User: The target is an RNA polymerase sigma-70 region 2 domain-containing protein from Exiguobacterium: MDDQAIIDLYWRRSERAIEATAQKYGGYCHTISYNILNSREDADECVNDTYMKAWQAIPPTRPSRLAAYLAKLVRNVSLHKYEKANAKKRGAGQVPLIVSELEHCLASSVATDSEVVELLNDFLAQLSQETRQIFMGRYFHFQSIKDIAKMRQVSESKVKMVLLRTRNDLKQMLEAEGVAL

The starting minibinder is: MLTSDEKVEEIVDIQQDTIRDYGYGRPRPDADDAIKGGPPPPEDFVRIEAEVEAGIAEVLADSDDDEAAEVRRYARVGTIAMLAFLLAYARARR

Computed backbone of the complex, before any changes:
């Protein structure tokens, strides 16, 4: 069944819409949720919640790309669940908490993974709070320059300049430690 | 015509979009979420890298070899930072 036919089922308020969505996209949604939550049970719950949110939003929403729409919903639901479960771990936090999250992280996908983590943590700890927040907004939170500028109440030119300088500083440190670029 | 720094930022956007399209990374700030997803598995890593490389080639189509090499080095710094954060986030969840 193509995506527009599935969306038409939602618009007609047919409960078959949920079944059709699950048949075509259930595995896709589950993979996204499982990669976030690392729990089959939690992923199953989030996928079901995703179907309910789609049911409530369509209509009047009419997604042009149903797969992308569902991916956004299931990521949203899964990240909210993850954030609630992990907010307590970070609730005692301050700027060191963000650095502490990095210390808890890195899969060993490269022989120098733990070395790169330590270099990055040391680098971040030496930055001013403003510079660190701009850099993490770009590379940790996947924010655009425009969004960072809005959130930090600074110009886009300021954000670009900070990012340029900080990238250069990180490049120099990585090269000094022998990381191939 | 983009400056070298603007080309680096364009490549960062391509990486973010590609990582998100595969279901990883944090959603855009205009979304409901503020936290990152887990790292891509090795198979998706390879696919993501191939798609990002195609986008990089397009961004650098009007660049000479010296500019292209320098832009790629700065883009790789961002790639390393981005992937380290995603891996760090995934380990924190395990």
């Amino acid at each position: 069944m193509d995506d527009q036919a599935i969306i038409d089922l939602y618009w007609r308020r047919s409960e078959r819409a949920i079944e059709a969505t699950a048949q075509k996209y259930g595995g896709y949604c589950h993979t996204i949720s499982y990669n976030i939550l690392n729990s089959r049970e939690d992923a199953d719950e989030c996928v079901n919640d995703t179907y309910m949110k789609a049911w409530q939003a369509i209509p009047p929403t009419r997604p042009s790309r149903l797969a992308a729409y569902l991916a956004k919903l299931v990521r949203n639901v899964s990240l909210h669940k993850y954030e609630k479960a992990n907010a307590k771990k970070r609730g005692a936090g301050q700027v060191p908490l963000i650095v502490s999250e990095l210390e808890h992280c890195l899969a060993s996908s490269v022989a120098t993974d733990s070395e790169v983590v330590e270099l990055l943590n040391d680098f971040l700890a030496q930055l001013s709070q403003e510079t660190r927040q701009i850099f993490m907004g770009r590379y940790f939170h996947f924010q655009s320059i425009k969004d960072i500028a809005k959130m930090r109440q600074v110009s886009e030119s300021k954000v670009k300049m900070v990012l340029l300088r900080t990238r250069n500083d990180l490049k120099q440190m990585l090269e000094a430690e022998g990381v191939a670029l | 015509m983009l400056t070298s720094d603007e080309k680096v930022e364009e490549i960062v956007d391509i990486q973010q979009d590609t990582i998100r399209d595969y279901g990883y990374g944090r959603p855009r700030p205009d979304a409901d979420d503020a936290i990152k997803g887990g790292p891509p598995p090795p198979e998706d890593f390879v696919r993501i890298e191939a798609e990002v490389e195609a986008g990089i080639a397009e961004v650098l189509a009007d660049s000479d070899d010296d500019e292209a090499a320098e832009v790629r080095r700065y883009a790789r710094v961002g790639t390393i930072a981005m992937l380290a954060f995603l891996l760090a986030y995934a380990r924190a969840r395990r």

Where does it sit?

Expert: The binder's first helix lies against target Arg138, Phe142 and Arg167, while its third covers a hydrophobic surface including target Phe135, Tyr139, Phe140 and Leu170. All structures and binding effects described here come from computational prediction, not laboratory measurement.

User: What does p.Gln16Trp + p.Tyr24Thr do?

Expert: Binder Gln16, in the first helix, hydrogen-bonds to the target's Arg138 backbone and touches its Phe142; loop residue Tyr24 has no steady partner. Predicted binding is weaker. Tryptophan keeps the Phe142 contact but loses the hydrogen bond, and binder Arg20 loses its own bond to the target backbone. These losses may explain the drop, though neither mutation is isolated.

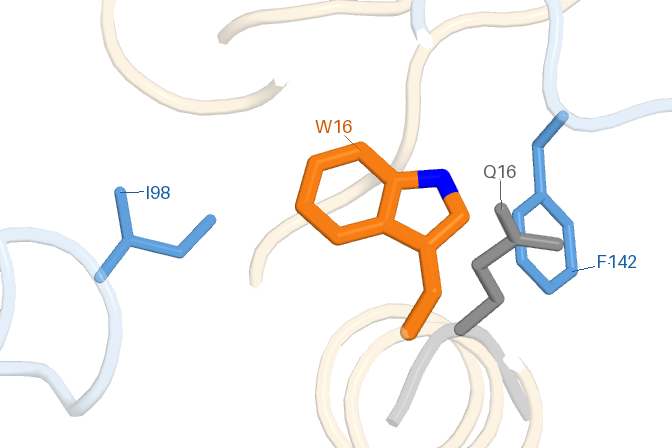
p.Gln16Trp near target Ile98 and Phe142, with the old side chain gray, the new one orange and target residues blue. Here and below, any dashes link polar atoms that lie close in one sampled model; the description keeps to bonds found in a majority of the models.

User: And p.Phe45Tyr?

Expert: Binder Phe45, in the second helix, makes no lasting contact. Predicted affinity holds level, although tyrosine reaches target Leu102 and Leu106.

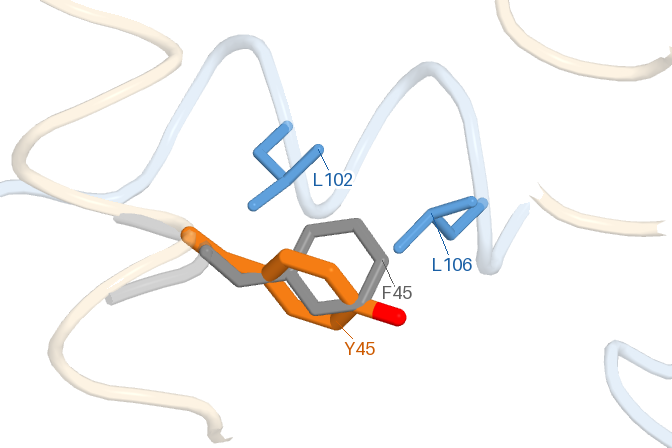
p.Phe45Tyr with target Leu102 and Leu106.

User: What about p.Gln16Asp + p.Arg93Met?

Expert: This replaces the backbone-bonding glutamine and a third-helix arginine resting on target Tyr82. Computed binding goes down sharply. No reliable bound arrangement emerges, so contacts cannot show which mutation is responsible.

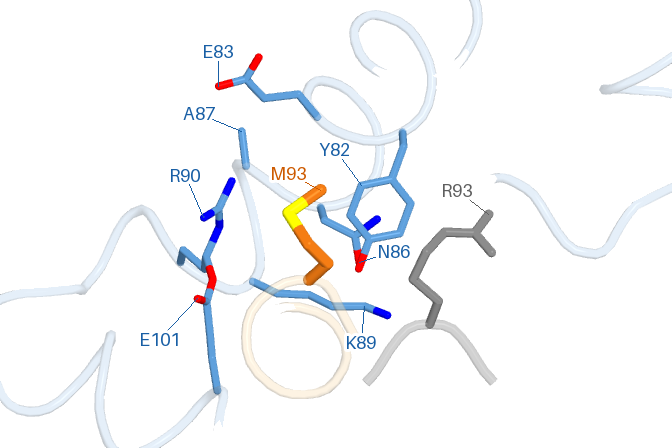
p.Arg93Met overlaid on the parent's pose, near target Tyr82, Asn86 and Arg90.

User: How does p.Glu9His fare?

Expert: Binder Glu9, in the first helix, forms salt bridges with target Arg138 and Arg167. Predicted binding is about the same. Histidine hydrogen-bonds to target Arg138 and touches Ile145 and Leu163, perhaps compensating for the lost charge pairs.

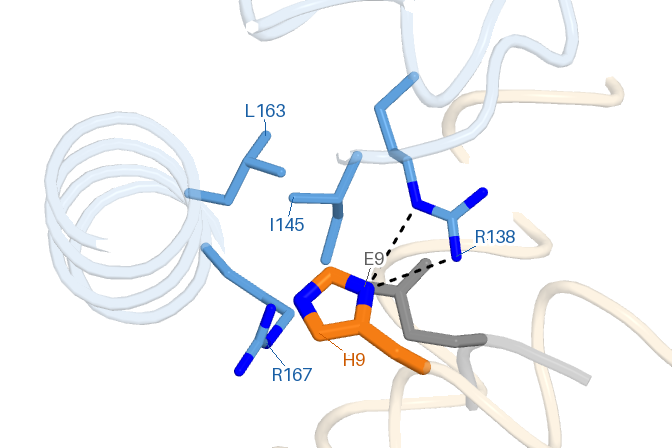
p.Glu9His among target Arg138, Ile145, Leu163 and Arg167.

User: And p.Arg26Lys?

Expert: This loop arginine touches target Phe140, hydrogen-bonds to His141 and lies near the target's similarly charged Arg90. Computed binding hardly moves. Lysine, still positive and flexible, retains only packing against His141, suggesting that arginine's other interactions bring little net benefit.

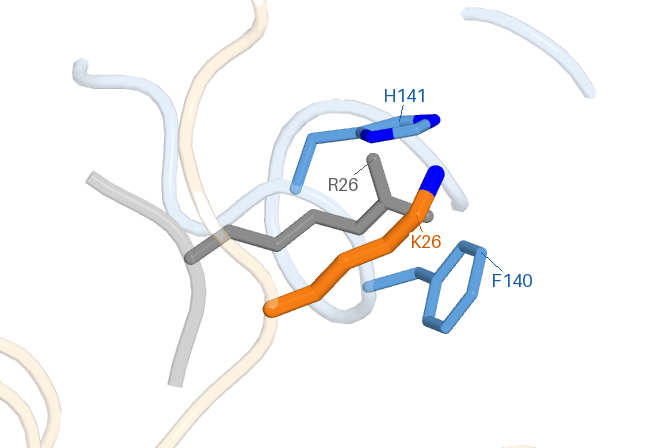
p.Arg26Lys beside target Phe140 and His141.

User: What about p.Asp21Phe + p.Lys36Glu?

Expert: Neither binder residue, in the first helix and a loop respectively, steadily touches the target. Predicted affinity is essentially unchanged, and neither replacement finds a partner.

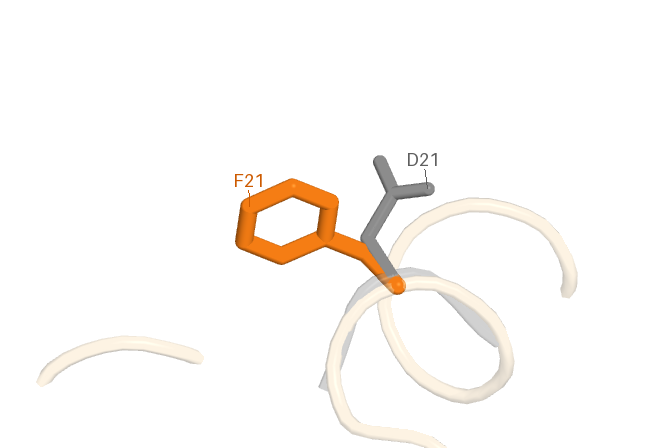
p.Asp21Phe, with no target residue close enough to draw.

User: What happens with p.Val8Trp + p.Val12Asp?

Expert: In the binder's first helix, Val8 rests against target Arg167, and Val12 against target Arg138 and Tyr139. The mutant is expected to be a much weaker binder, and it cannot be placed with confidence. Tryptophan may be too bulky, aspartate may be costly to bury, or both.

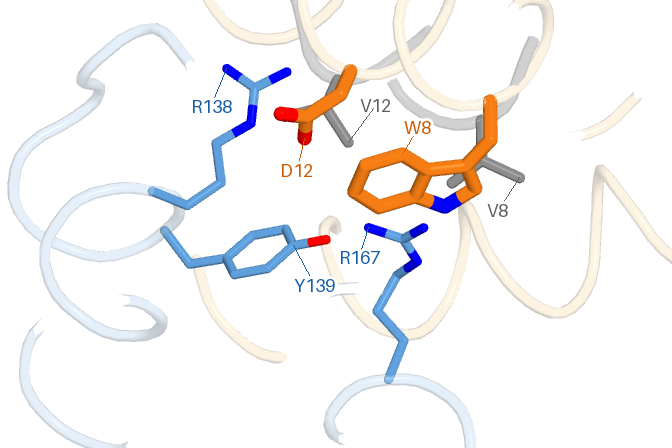
p.Val8Trp + p.Val12Asp overlaid on the parent's pose, with target Arg138, Tyr139 and Arg167.

User: And p.Gly78Lys + p.Arg93Thr?

Expert: In the binder's third helix, Gly78 grazes target Tyr139 and Arg93 meets target Tyr82. Predicted affinity falls steeply, leaving no dependable pose. Lysine may not fit where glycine sits, but the loss of Arg93 could also matter.

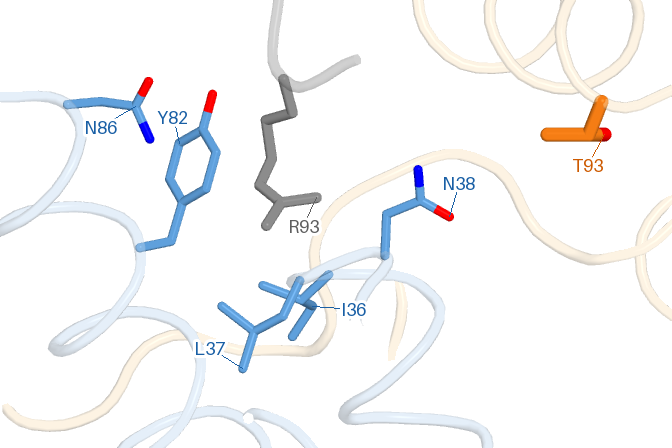
p.Arg93Thr overlaid on the parent's pose, near target Leu37, Tyr82 and Asn86.

User: What does p.Arg26Pro do?

Expert: It replaces the loop arginine beside target Phe140, His141 and Arg90. Predicted binding is stronger, and this mutant becomes the parent sequence. Proline nestles against target His141 and Phe142, and binder Gln16 gains a hydrogen bond to target Arg138. The new packing or a stiffer loop may be responsible; moving away from Arg90 seems insufficient, since lysine does that too.

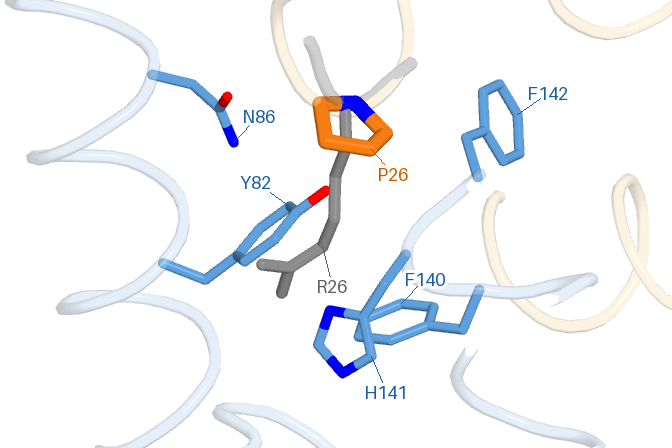
p.Arg26Pro with target Phe140, His141 and Phe142.

User: And p.Arg94His?

Expert: The binder's terminal arginine has no stable contact. Computed binding stays about level, and histidine is likewise unengaged.

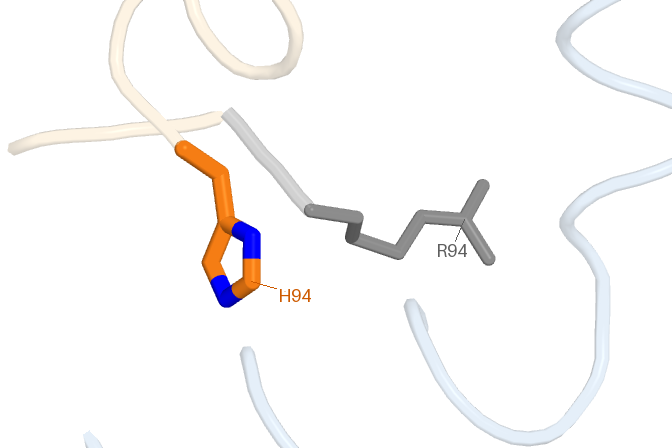
p.Arg94His, with no target residue near enough to show.

User: How about p.Val77Ile + p.Arg91Thr?

Expert: In the third helix, binder Val77 sits against target Leu170, Lys171 and Leu181, while binder Arg91 touches target Asp113 and hydrogen-bonds to Ser114. The pair is predicted to weaken binding greatly. Isoleucine keeps the same neighbors, threonine holds none, and binder Ile80 and Phe85 lose target Leu174 and Met136, respectively. Crowding by the extra methyl group or loss of the arginine's contacts could contribute.

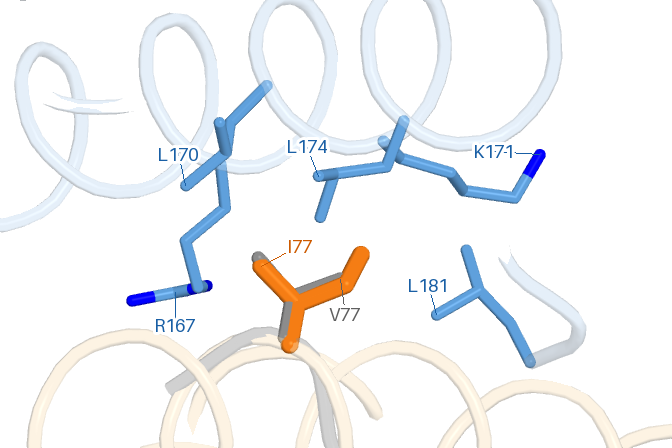
p.Val77Ile among target Leu170, Lys171, Leu174 and Leu181.

User: And p.Ile19Leu + p.Tyr74Asn?

Expert: Binder Ile19, in the first helix, touches target Phe142. Binder Tyr74, in the third, lies along target Arg167, Asn168 and Lys171, hydrogen-bonding to Asn168. Predicted affinity rises, and both mutations join the parent sequence. Leucine keeps the Phe142 contact, while asparagine hydrogen-bonds to Lys171. A smaller polar residue may let the helix settle better, though the credit cannot be divided.

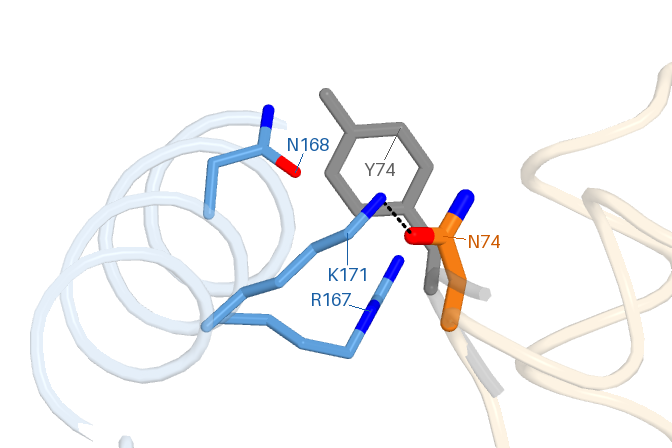
p.Tyr74Asn beside target Arg167, Asn168 and Lys171.

User: What about p.Leu87Asp?

Expert: This third-helix leucine contacts target Val99. Predicted binding is much the same. Aspartate only brushes target Val117, suggesting the leucine's contact is dispensable.

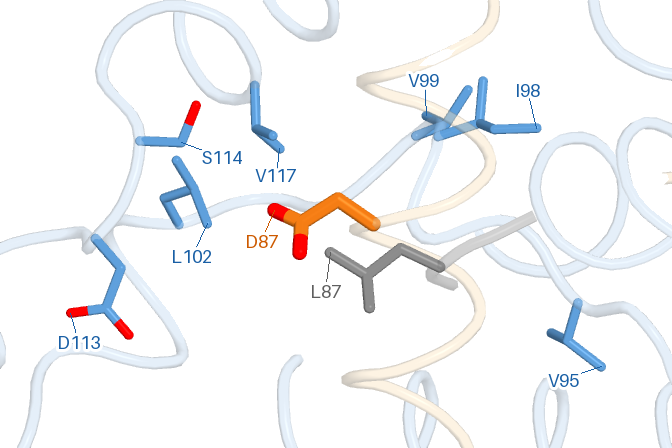
p.Leu87Asp near target Val99, Leu102 and Val117.

User: And p.Asp66Glu + p.Leu87Glu?

Expert: Binder Asp66, also in the third helix, has no steady partner, while Leu87 meets target Val99. Computed binding shows no real change. Binder Glu66 stays free, and Glu87 leans on target Val117, so position 87 appears to tolerate negative charge.

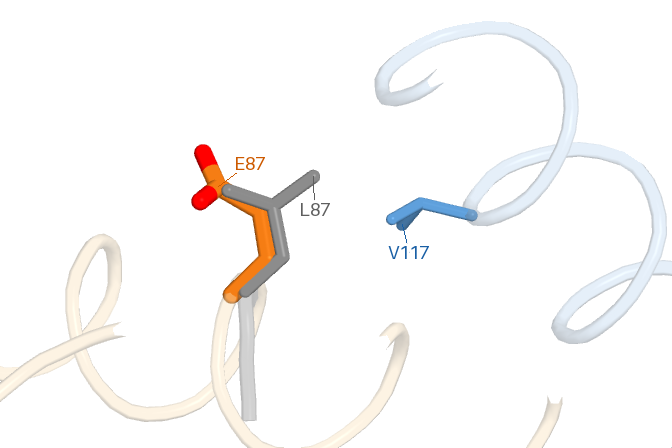
p.Leu87Glu beside target Val117.

User: What does p.Phe85Val do?

Expert: This third-helix ring contacts target Leu120, Leu124, Phe135, Met136, Tyr139 and Phe140. Computed binding goes down. Valine reaches only Phe140, probably leaving the hydrophobic pocket underfilled.

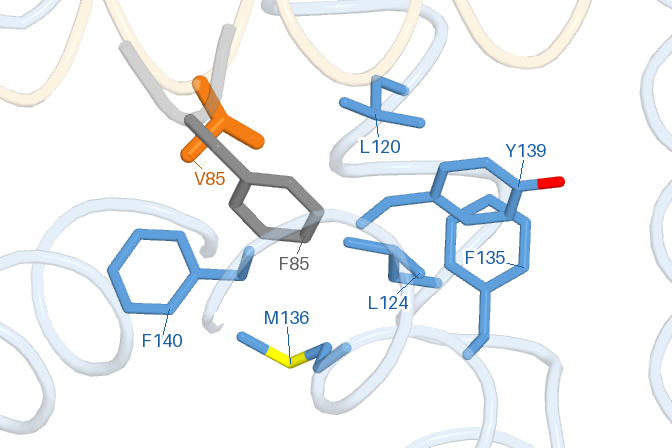
p.Phe85Val among target Leu120, Leu124, Phe135, Met136, Tyr139 and Phe140.

User: How about p.Leu83Met?

Expert: Binder Leu83, on the same helix, touches target Glu101 and Leu102. Predicted affinity stays similar. Methionine keeps neither contact, implying that they contribute little.

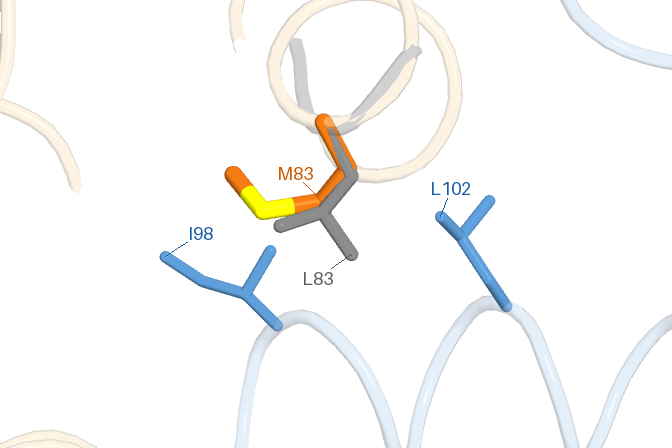
p.Leu83Met near target Ile98 and Leu102.

User: And p.Val77Ala?

Expert: Binder Val77 now touches target Arg167, Leu170, Lys171 and Leu181. The mutant is expected to be a weaker binder. Alanine retains only Leu170 and Lys171, and is likely too short to fill the space.

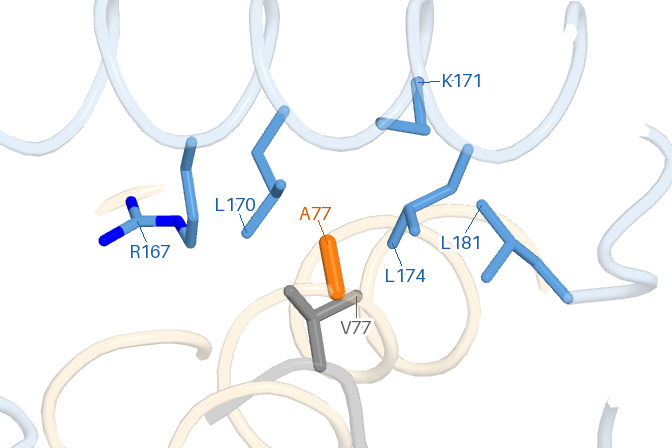
p.Val77Ala with target Arg167, Leu170, Lys171 and Leu181.

User: Which design comes out best overall?

Expert: Predicted binding is far stronger than at the start for p.Ile19Leu + p.Arg26Pro + p.Tyr74Asn: MLTSDEKVEEIVDIQQDTLRDYGYGPPRPDADDAIKGGPPPPEDFVRIEAEVEAGIAEVLADSDDDEAAEVRRNARVGTIAMLAFLLAYARARR

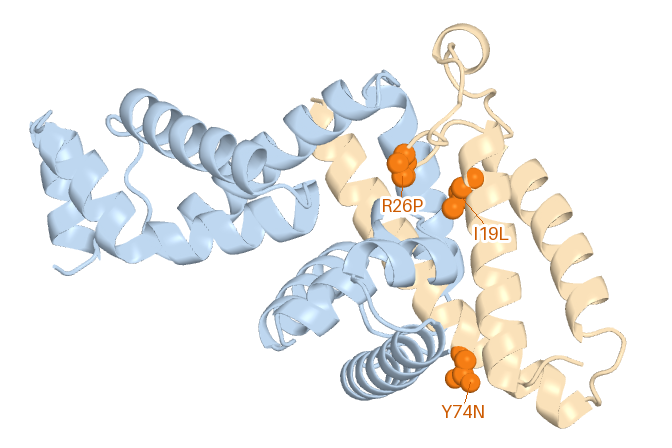
The final complex, with the target pale blue, the binder pale orange and side chains differing from the start as orange spheres.

User: What does this target want from a binder?

Expert: The predictions favor a well-fitted hydrophobic face on the binder's third helix: a large ring at 85 for the pocket around target Phe135 and Tyr139, and valine at 77 against target Leu170 and Leu181. On the first helix, they favor compact nonpolar residues at 8 and 12, with Gln16 and Arg20 bonding to the target backbone. Binder Glu9 and Asp13 pair with target Arg138, although histidine also serves at 9. Proline is preferred at binder position 26, as are Leu19 and Asn74 together, while 45, 83, 87 and 94 tolerate the replacements tried.

The predictions argue against shrinking binder Phe85 or Val77. Less certainly, because the evidence comes from paired mutations, they discourage replacing binder Gln16 or Arg93, adding bulk at 8 or 77, and placing charge at 12 or 78.